Target, a putative restriction endonuclease domain-containing protein from Verrucomicrobiota: MLKTTEELLTADDYRDLPEGPPHFQLVEGKLYMTPSPEFYHQSVAGNIYHLLRCHLREHPLGKVAIAPSDVQLDFVNVHQPDVYFISNERLNILTKQGPVGAPDLVVEVLSRSTARLDKGSKLRVYARSGVKELWLVDKERREVVVYRFAEDISEPVATVRSRQKLTTSLLPGLRLALAEVFEE

Starting binder, a 64-residue minibinder: SEEEERIENARRRIEALTENVADLKEEIEEEYGDGPGGEEFVEEQASELDRFLERKIEEILEEL

Predicted starting complex, target first:
């Protein structure tokens, strides 16, 4: 059954929520609670943020941020990705409350409670909103599943494993060692 | 009629919003209910969400 636009909550409705914690996300017009992440989840997100930030200090290609940070992708979607990167040519999407528009790269560190949403509705929204690349980071398997939506809107293009290095054309010269990503 | 359609759309939106708030309360209970001080925290957040729901319902009804 399809819901009408009038049944959906909007980004304006989202802004009326009490200030966290807990934090929330708006996905396809429905609110979800963002659970408080475990220590290792935050360690992995922080490692990725750190490695990207170090690269960007040497190669000033854009800006990187870490959660909590609202990213408004459209009228009925406000997500809180774990890490995101915005290239210099797209910095105009930044507002005081965070991006209004699609970052070039989004990183989601999967947890048991968030994986279904991250692999489902949120993935589809990232693809259609103009995110160029999505990393789904599986801290249990020590793998990164890579989506590049210009290559395939629905299927991953690579799975990078714990002894390998991750690269992206969005960040030329980056060789992100998964051993460093998953370091405890 | 147009008026009947507006009333029905408002009713549907209120029902959807009420259901969503109920789902959020369940998520919060699942995440925090068993922890230290969890019962009190869950009750506080449920009250905050009820106030949010009340405000949105009032806005919807004012637009009729």
């Amino acid at each position: 059954m399809l819901k009408t636009t009038e049944e959906l909550l909007t980004a304006d409705d989202y802004r009326d929520l009490p200030e966290g914690p807990p934090h929330f996300q708006l996905v396809e017009g429905k609110l979800y609670m963002t659970p408080s992440p475990e220590f290792y989840h935050q360690s992995v997100a922080g490692n990725i943020y750190h490695l990207l930030r170090c690269h960007l200090r040497e190669h000033p290609l854009g800006k990187v941020a870490i959660a909590p940070s609202d990213v408004q992708l459209d009228f009925v979607n406000v997500h809180q990705p774990d890490v995101y990167f915005i290239s210099n040519e797209r910095l105009n999407i930044l507002t005081k409350q965070g991006p209004v528009g699609a970052p070039d790269l989004v990183v989601e560190v999967l947890s048991r409670s968030t994986a279904r949403l991250d692999k489902g509705s949120k993935l589809r929204v990232y693809a259609r909103s103009g995110v160029k690349e999505l990393w789904l980071v599986d801290k249990e398997r020590r793998e990164v599943v890579v989506y590049r939506f210009a290559e395939d809107i629905s299927e991953p293009v690579a799975t990078v494993r714990s002894r390998q290095k991750l690269t992206t054309s969005l960040l030329p010269g980056l060789r992100l060692a998964l051993a460093e990503v998953f370091e405890e | 009629s147009e008026e009947e359609e507006r009333i029905e759309n408002a009713r549907r939106r209120i029902e959807a919003l009420t259901e969503n708030v109920a789902d959020l309360k369940e998520e919060i209970e699942e995440e925090y209910g068993d922890g230290p001080g969890g019962e009190e925290f869950v009750e506080e957040q449920a009250s905050e969400l009820d106030r949010f729901l009340e405000r949105k319902i009032e806005e919807i009804l004012e637009e009729l």

The site centers on target strand residues F24 and K30 to M33, flanked by loops and by helical D13 and D16. The binder's first helix lies along the strands and reaches target E6 and L9, while its second faces target P18, P22 and the two aspartates. All structures and outcomes described here are computed predictions that have not been verified by measurement.

## Design 1: R12Y/N20Y/L24I

R12Y/N20Y/L24I produces much weaker predicted binding than the starting binder, which remains the current lead. All three edits lie in the first helix. Binder Y20 keeps the asparagine's hydrogen bond to the target L31 backbone and extends to target L9. Binder I24 gives up the leucine's contact with target Y32, and position 12 stays peripheral. Binder E27 and K56 also lose polar contacts, so the bulkier face may seat differently, but no single edit can be blamed.

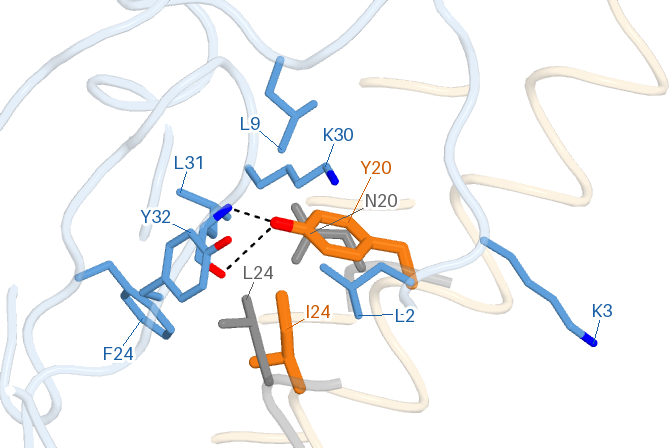
N20Y and L24I near target L9, F24, K30, L31 and Y32, with old side chains gray, new ones orange and target residues blue. The close-ups each come from a single predicted structure, whose polar contacts are dashed; a bond that most other predictions lack is treated as absent in the text.

## Design 2: N20P

Modeling suggests that, with N20P, the binder loses much of its affinity. The asparagine rests against target K30 and L31 and hydrogen-bonds to the L31 backbone, whereas proline touches only target L9. Proline has no hydrogen-bond donor and tends to distort a helix, and both probably contribute.

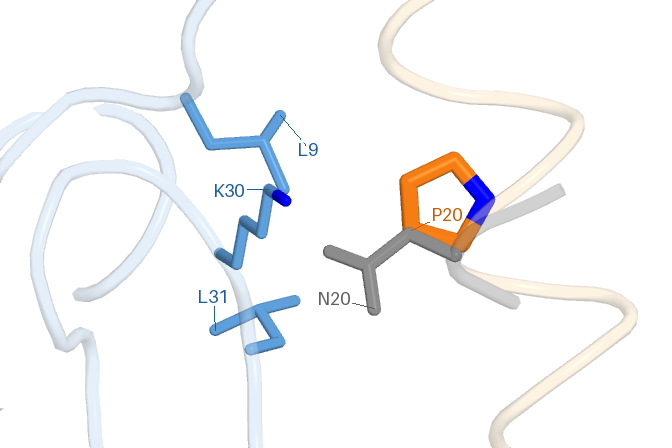
N20P with target L9, K30 and L31.

## Design 3: E27Y

The E27Y variant is predicted to bind less tightly than the current lead. Tyrosine still lies against target M33 but lacks the glutamate's hydrogen bond to that residue's backbone. One turn along the helix, binder E31 loses contact with target P35, suggesting that the ring is awkward to accommodate.

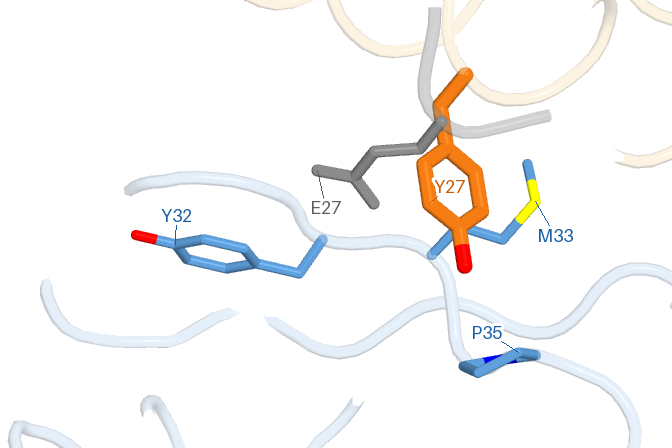
E27Y beside target Y32, M33 and P35.

## Design 4: E27D

In the model, E27D appears to boost binding, and this design becomes the current lead. Aspartate keeps the contact with target M33 and, like tyrosine, lacks the backbone hydrogen bond, so that bond is evidently dispensable. A short acidic side chain may simply fit better, although no new contact explains the gain.

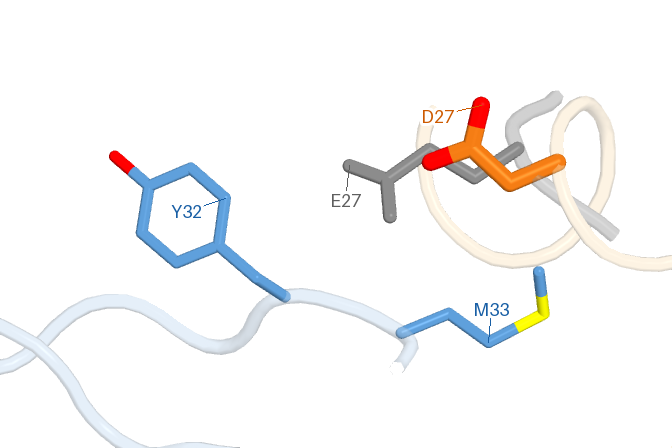
E27D beside target Y32 and M33.

## Design 5: L24D

The binder bearing L24D is expected to engage the target less tightly than the current lead. The leucine covers a hydrophobic patch of target F24, L31, Y32 and M33. Aspartate retains F24 and L31 and gains a hydrogen bond to the M33 backbone, but packing by neighboring binder N20 and I28 thins. The new bond probably cannot repay the cost of burying a charge among nonpolar groups.

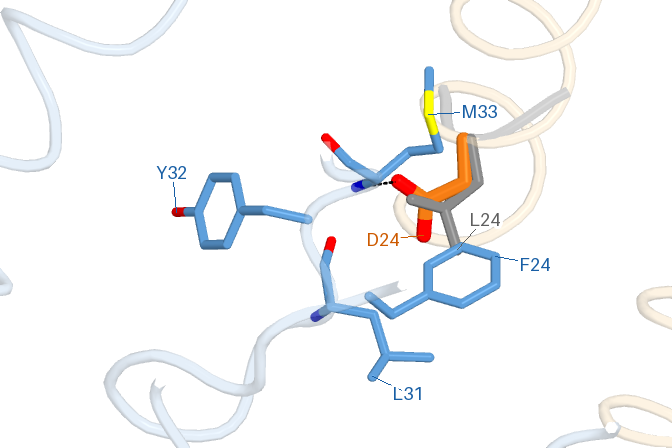
L24D against target F24, L31, Y32 and M33.

## Design 6: N20Q/F52W/R55Q

With N20Q/F52W/R55Q, predicted affinity is lowered relative to the current lead. Binder Q20 still hydrogen-bonds to the target L31 backbone but no longer nestles against that residue. In the second helix, W52 preserves the phenylalanine's contacts and adds a hydrogen bond to the target D13 backbone. Binder Q55 only grazes target D16, losing the arginine's backbone hydrogen bond and positive charge. The individual effects cannot be separated.

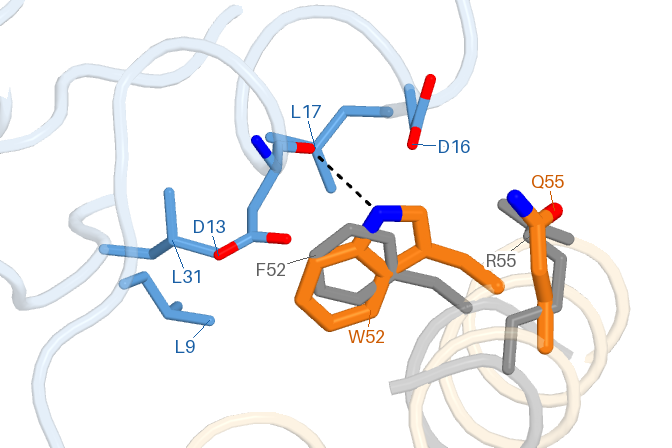
F52W and R55Q with target L9, D13, D16, L17 and L31.

## Design 7: N20Y

N20Y alone yields far weaker computed binding than the current lead. As in design 1, the tyrosine keeps the hydrogen bond to the target L31 backbone and reaches target L9, while binder L24 now loses target Y32 and M33. The hydrogen bond is therefore insufficient by itself. The ring probably displaces the neighboring hydrophobic contacts, and this edit could account for much of the loss in design 1.

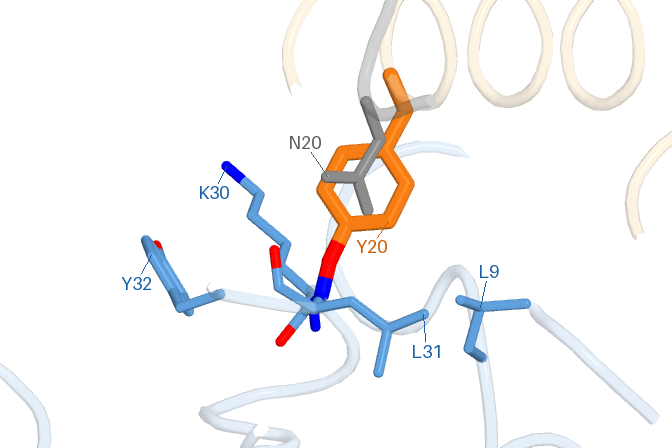
N20Y among target L9, K30, L31 and Y32.

## Design 8: R12H/L17P/R55E

Modeling indicates that the binder roughly retains its affinity with R12H/L17P/R55E, and the current lead is kept. Binder H12 forfeits a salt bridge that the arginine makes with target E6, and P17 still touches target L9. Binder E55 trades the hydrogen bond to the target D16 backbone for a like charge near that aspartate. These changes look unfavorable, especially a proline within a helix, and the contacts do not explain why they are tolerated.

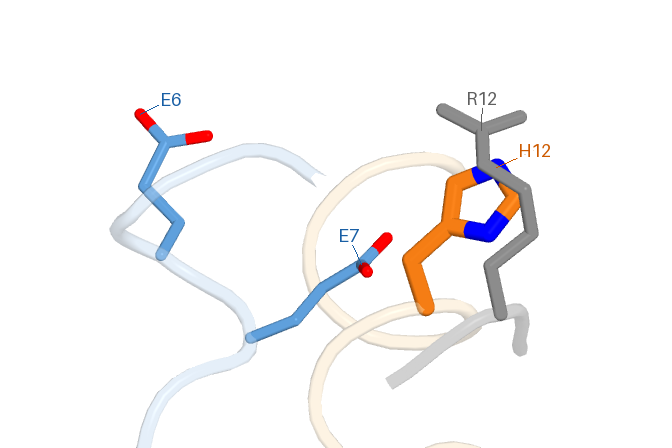
R12H near target E6 and E7.

## Design 9: L17A/I28V/R55K

The L17A/I28V/R55K variant is predicted to bind more tightly than the current lead and replaces it, carrying E27D forward. The first two edits trim the interface: binder A17 releases target L9, and V28 keeps target M33 but leaves P22 and F24. Binder K55 exchanges the arginine's backbone hydrogen bond for packing and a salt bridge with target D16. Charge pairing is a plausible benefit, but the edit is not isolated, and the tolerance of glutamate here in design 8 argues for caution.

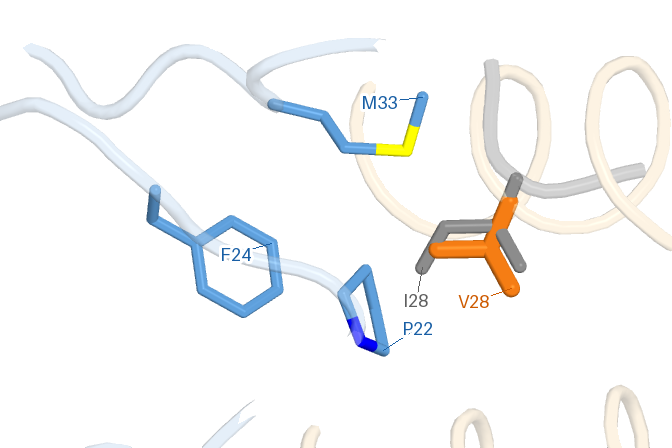
I28V with target P22, F24 and M33.

## Design 10: A17V/D23E/E31D

In the predictions, A17V/D23E/E31D appears to be about neutral and is not carried forward. Binder V17 restores contact with target L9, and the longer E23 forms a salt bridge with target K30. Binder D31 keeps the glutamate's contacts with target M33, P35 and the S36 backbone, adding another hydrogen bond to S36. These polar additions may merely replace interactions with water.

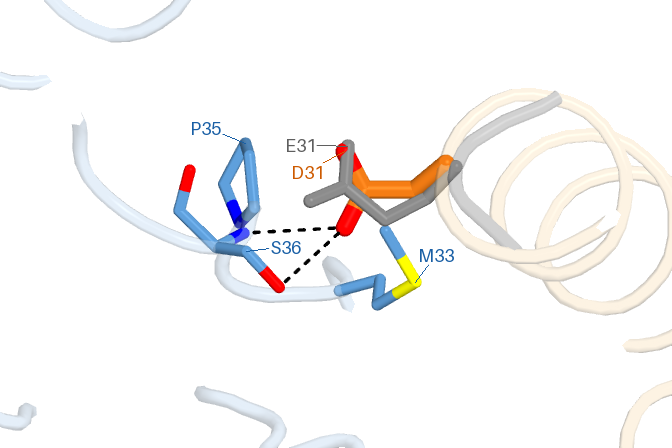
E31D beside target M33, P35 and S36.

## Design 11: N20T/D27S/F41M

The binder bearing N20T/D27S/F41M is expected to engage the target far less tightly than the current lead. Binder T20 touches target L9 and L31 but lacks the hydrogen bond to the L31 backbone. Binder S27 stays against target M33 without its charge, and M41 loses the phenylalanine's contact with target P22. Earlier results make position 20 a likely contributor, although the other edits may share the cost.

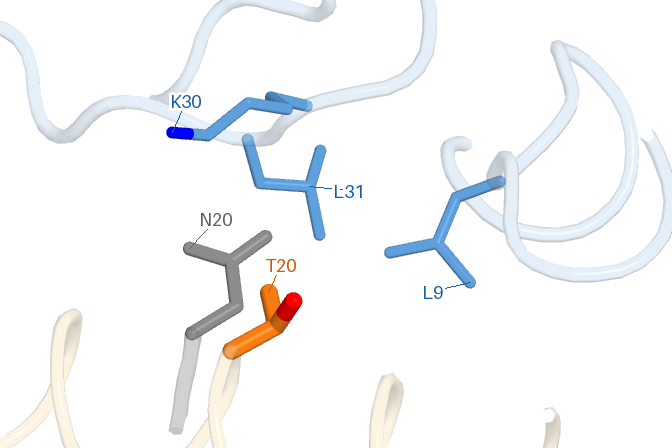
N20T with target L9, K30 and L31.

## Design 12: D23E/E31D/Q45S

D23E/E31D/Q45S leaves computed affinity essentially level with the current lead, which is retained. Binder E23 again pairs with target K30, and D31 preserves the contacts with target M33, P35 and S36. The shorter binder S45 largely withdraws from target P22, while binder V28 and F41 pick up target P22 and P21, respectively, perhaps compensating. Once more, the added salt bridge comes with no net gain.

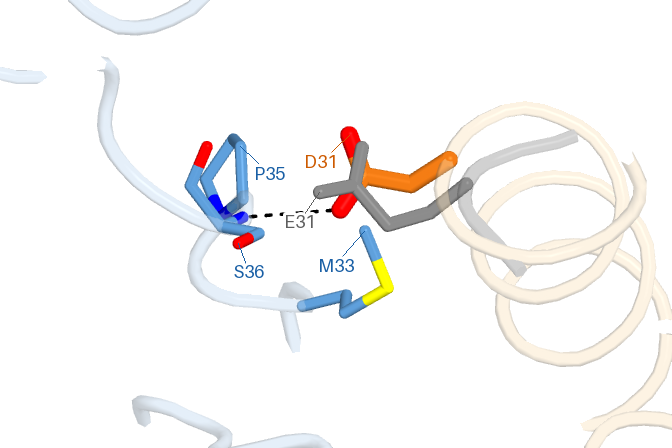
E31D near target M33, P35 and S36.

## Design 13: E48D

E48D produces little change in predicted binding and is not adopted. Both glutamate and aspartate rest against target P18 from the second helix. Proline offers no charge to pair with, so this contact probably depends little on how far the acid reaches.

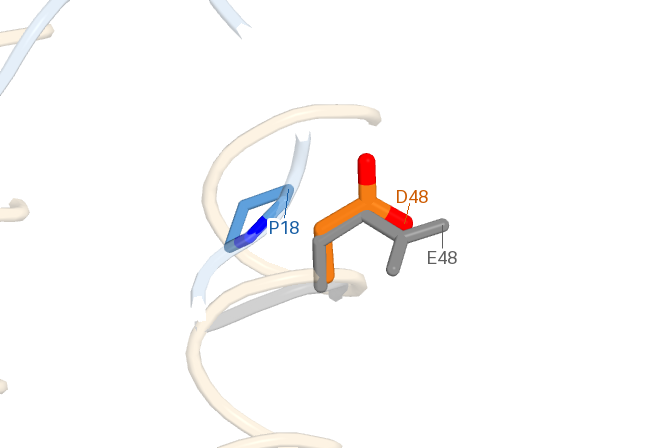
E48D against target P18.

## Design 14: E3Q/S47A/E48D

Modeling suggests that E3Q/S47A/E48D preserves affinity at about the level of the current lead, which stays in place. Binder positions 3 and 47 make no persistent target contact before or after editing, and D48 again meets target P18. The result matches E48D alone, as expected if the other two edits lie outside the interface.

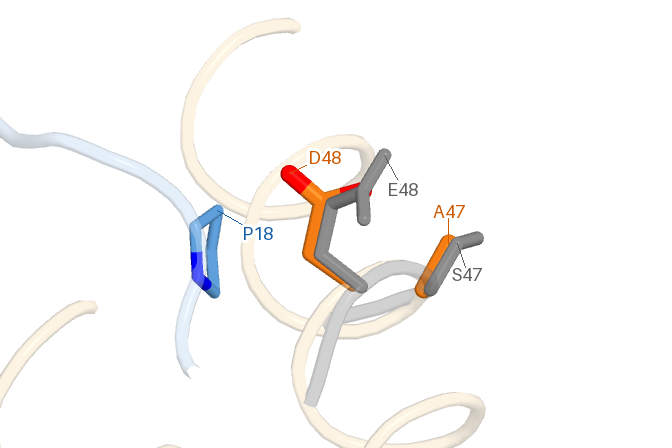
E48D and S47A, shown with target P18.

## Design 15: R13L/E48V/F52Y

The R13L/E48V/F52Y variant is predicted to bind less tightly than the current lead. Binder L13 shifts from target E6 and E7 to E7 and L8, removing a positive charge beside an acidic loop, while V48 keeps target P18. Binder Y52 retains target D16, L17 and L31 but swaps packing on D13 for a hydrogen bond to its backbone, and binder K55 loses its packing on target D16. The lost charge or the added hydroxyl could be responsible, but no edit is isolated.

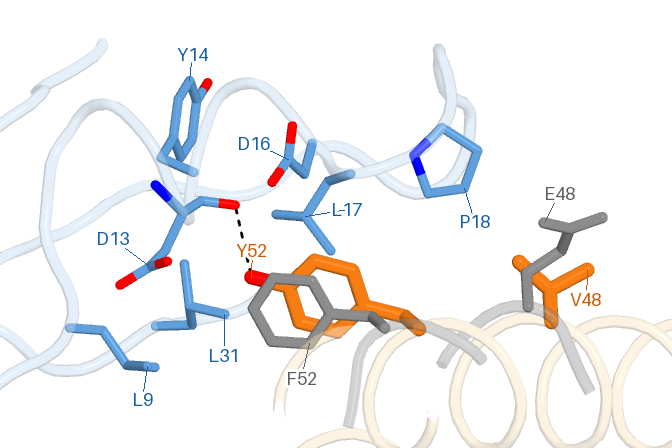
F52Y and E48V with target D13, D16, L17, P18 and L31.

## Best design and target preferences

The best design overall is design 9, which carries L17A/E27D/I28V/R55K. It is predicted to bind much more tightly than the starting binder, with a confidently modeled interface.

Final sequence: SEEEERIENARRRIEAATENVADLKEDVEEEYGDGPGGEEFVEEQASELDRFLEKKIEEILEEL

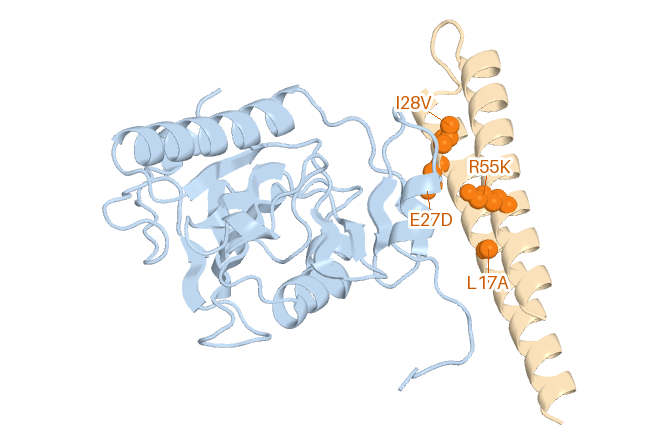
The final complex, with the target pale blue, the binder pale orange and side chains that differ from the start as orange spheres.

The predictions favor a close fit between the binder's first helix and the target strands. Binder position 20 suits asparagine, which is compact and hydrogen-bonds to the target L31 backbone; every design replacing it fares worse. Position 24 suits hydrophobic leucine over target F24, L31 and Y32. Position 27 favors short, acidic aspartate beside target M33, with V28 and either acid at position 31 continuing the contact.

On the second helix, the predictions support keeping F52 against target L17 and L31, and F41 against target P22, although these positions change only alongside others. The best design sets lysines at 55 and 56 opposite target D16 and D13, and arginine at 13 beside target E6 and E7, but the separate value of these charges is unresolved. Binder positions 17, 23, 45 and 48 appear permissive.

The predictions argue against tyrosine at binder positions 20 and 27, proline at 20 and a buried acid at 24. They also discourage adding hydrogen bonds or peripheral salt bridges for their own sake, since fit over the target strands appears to matter more.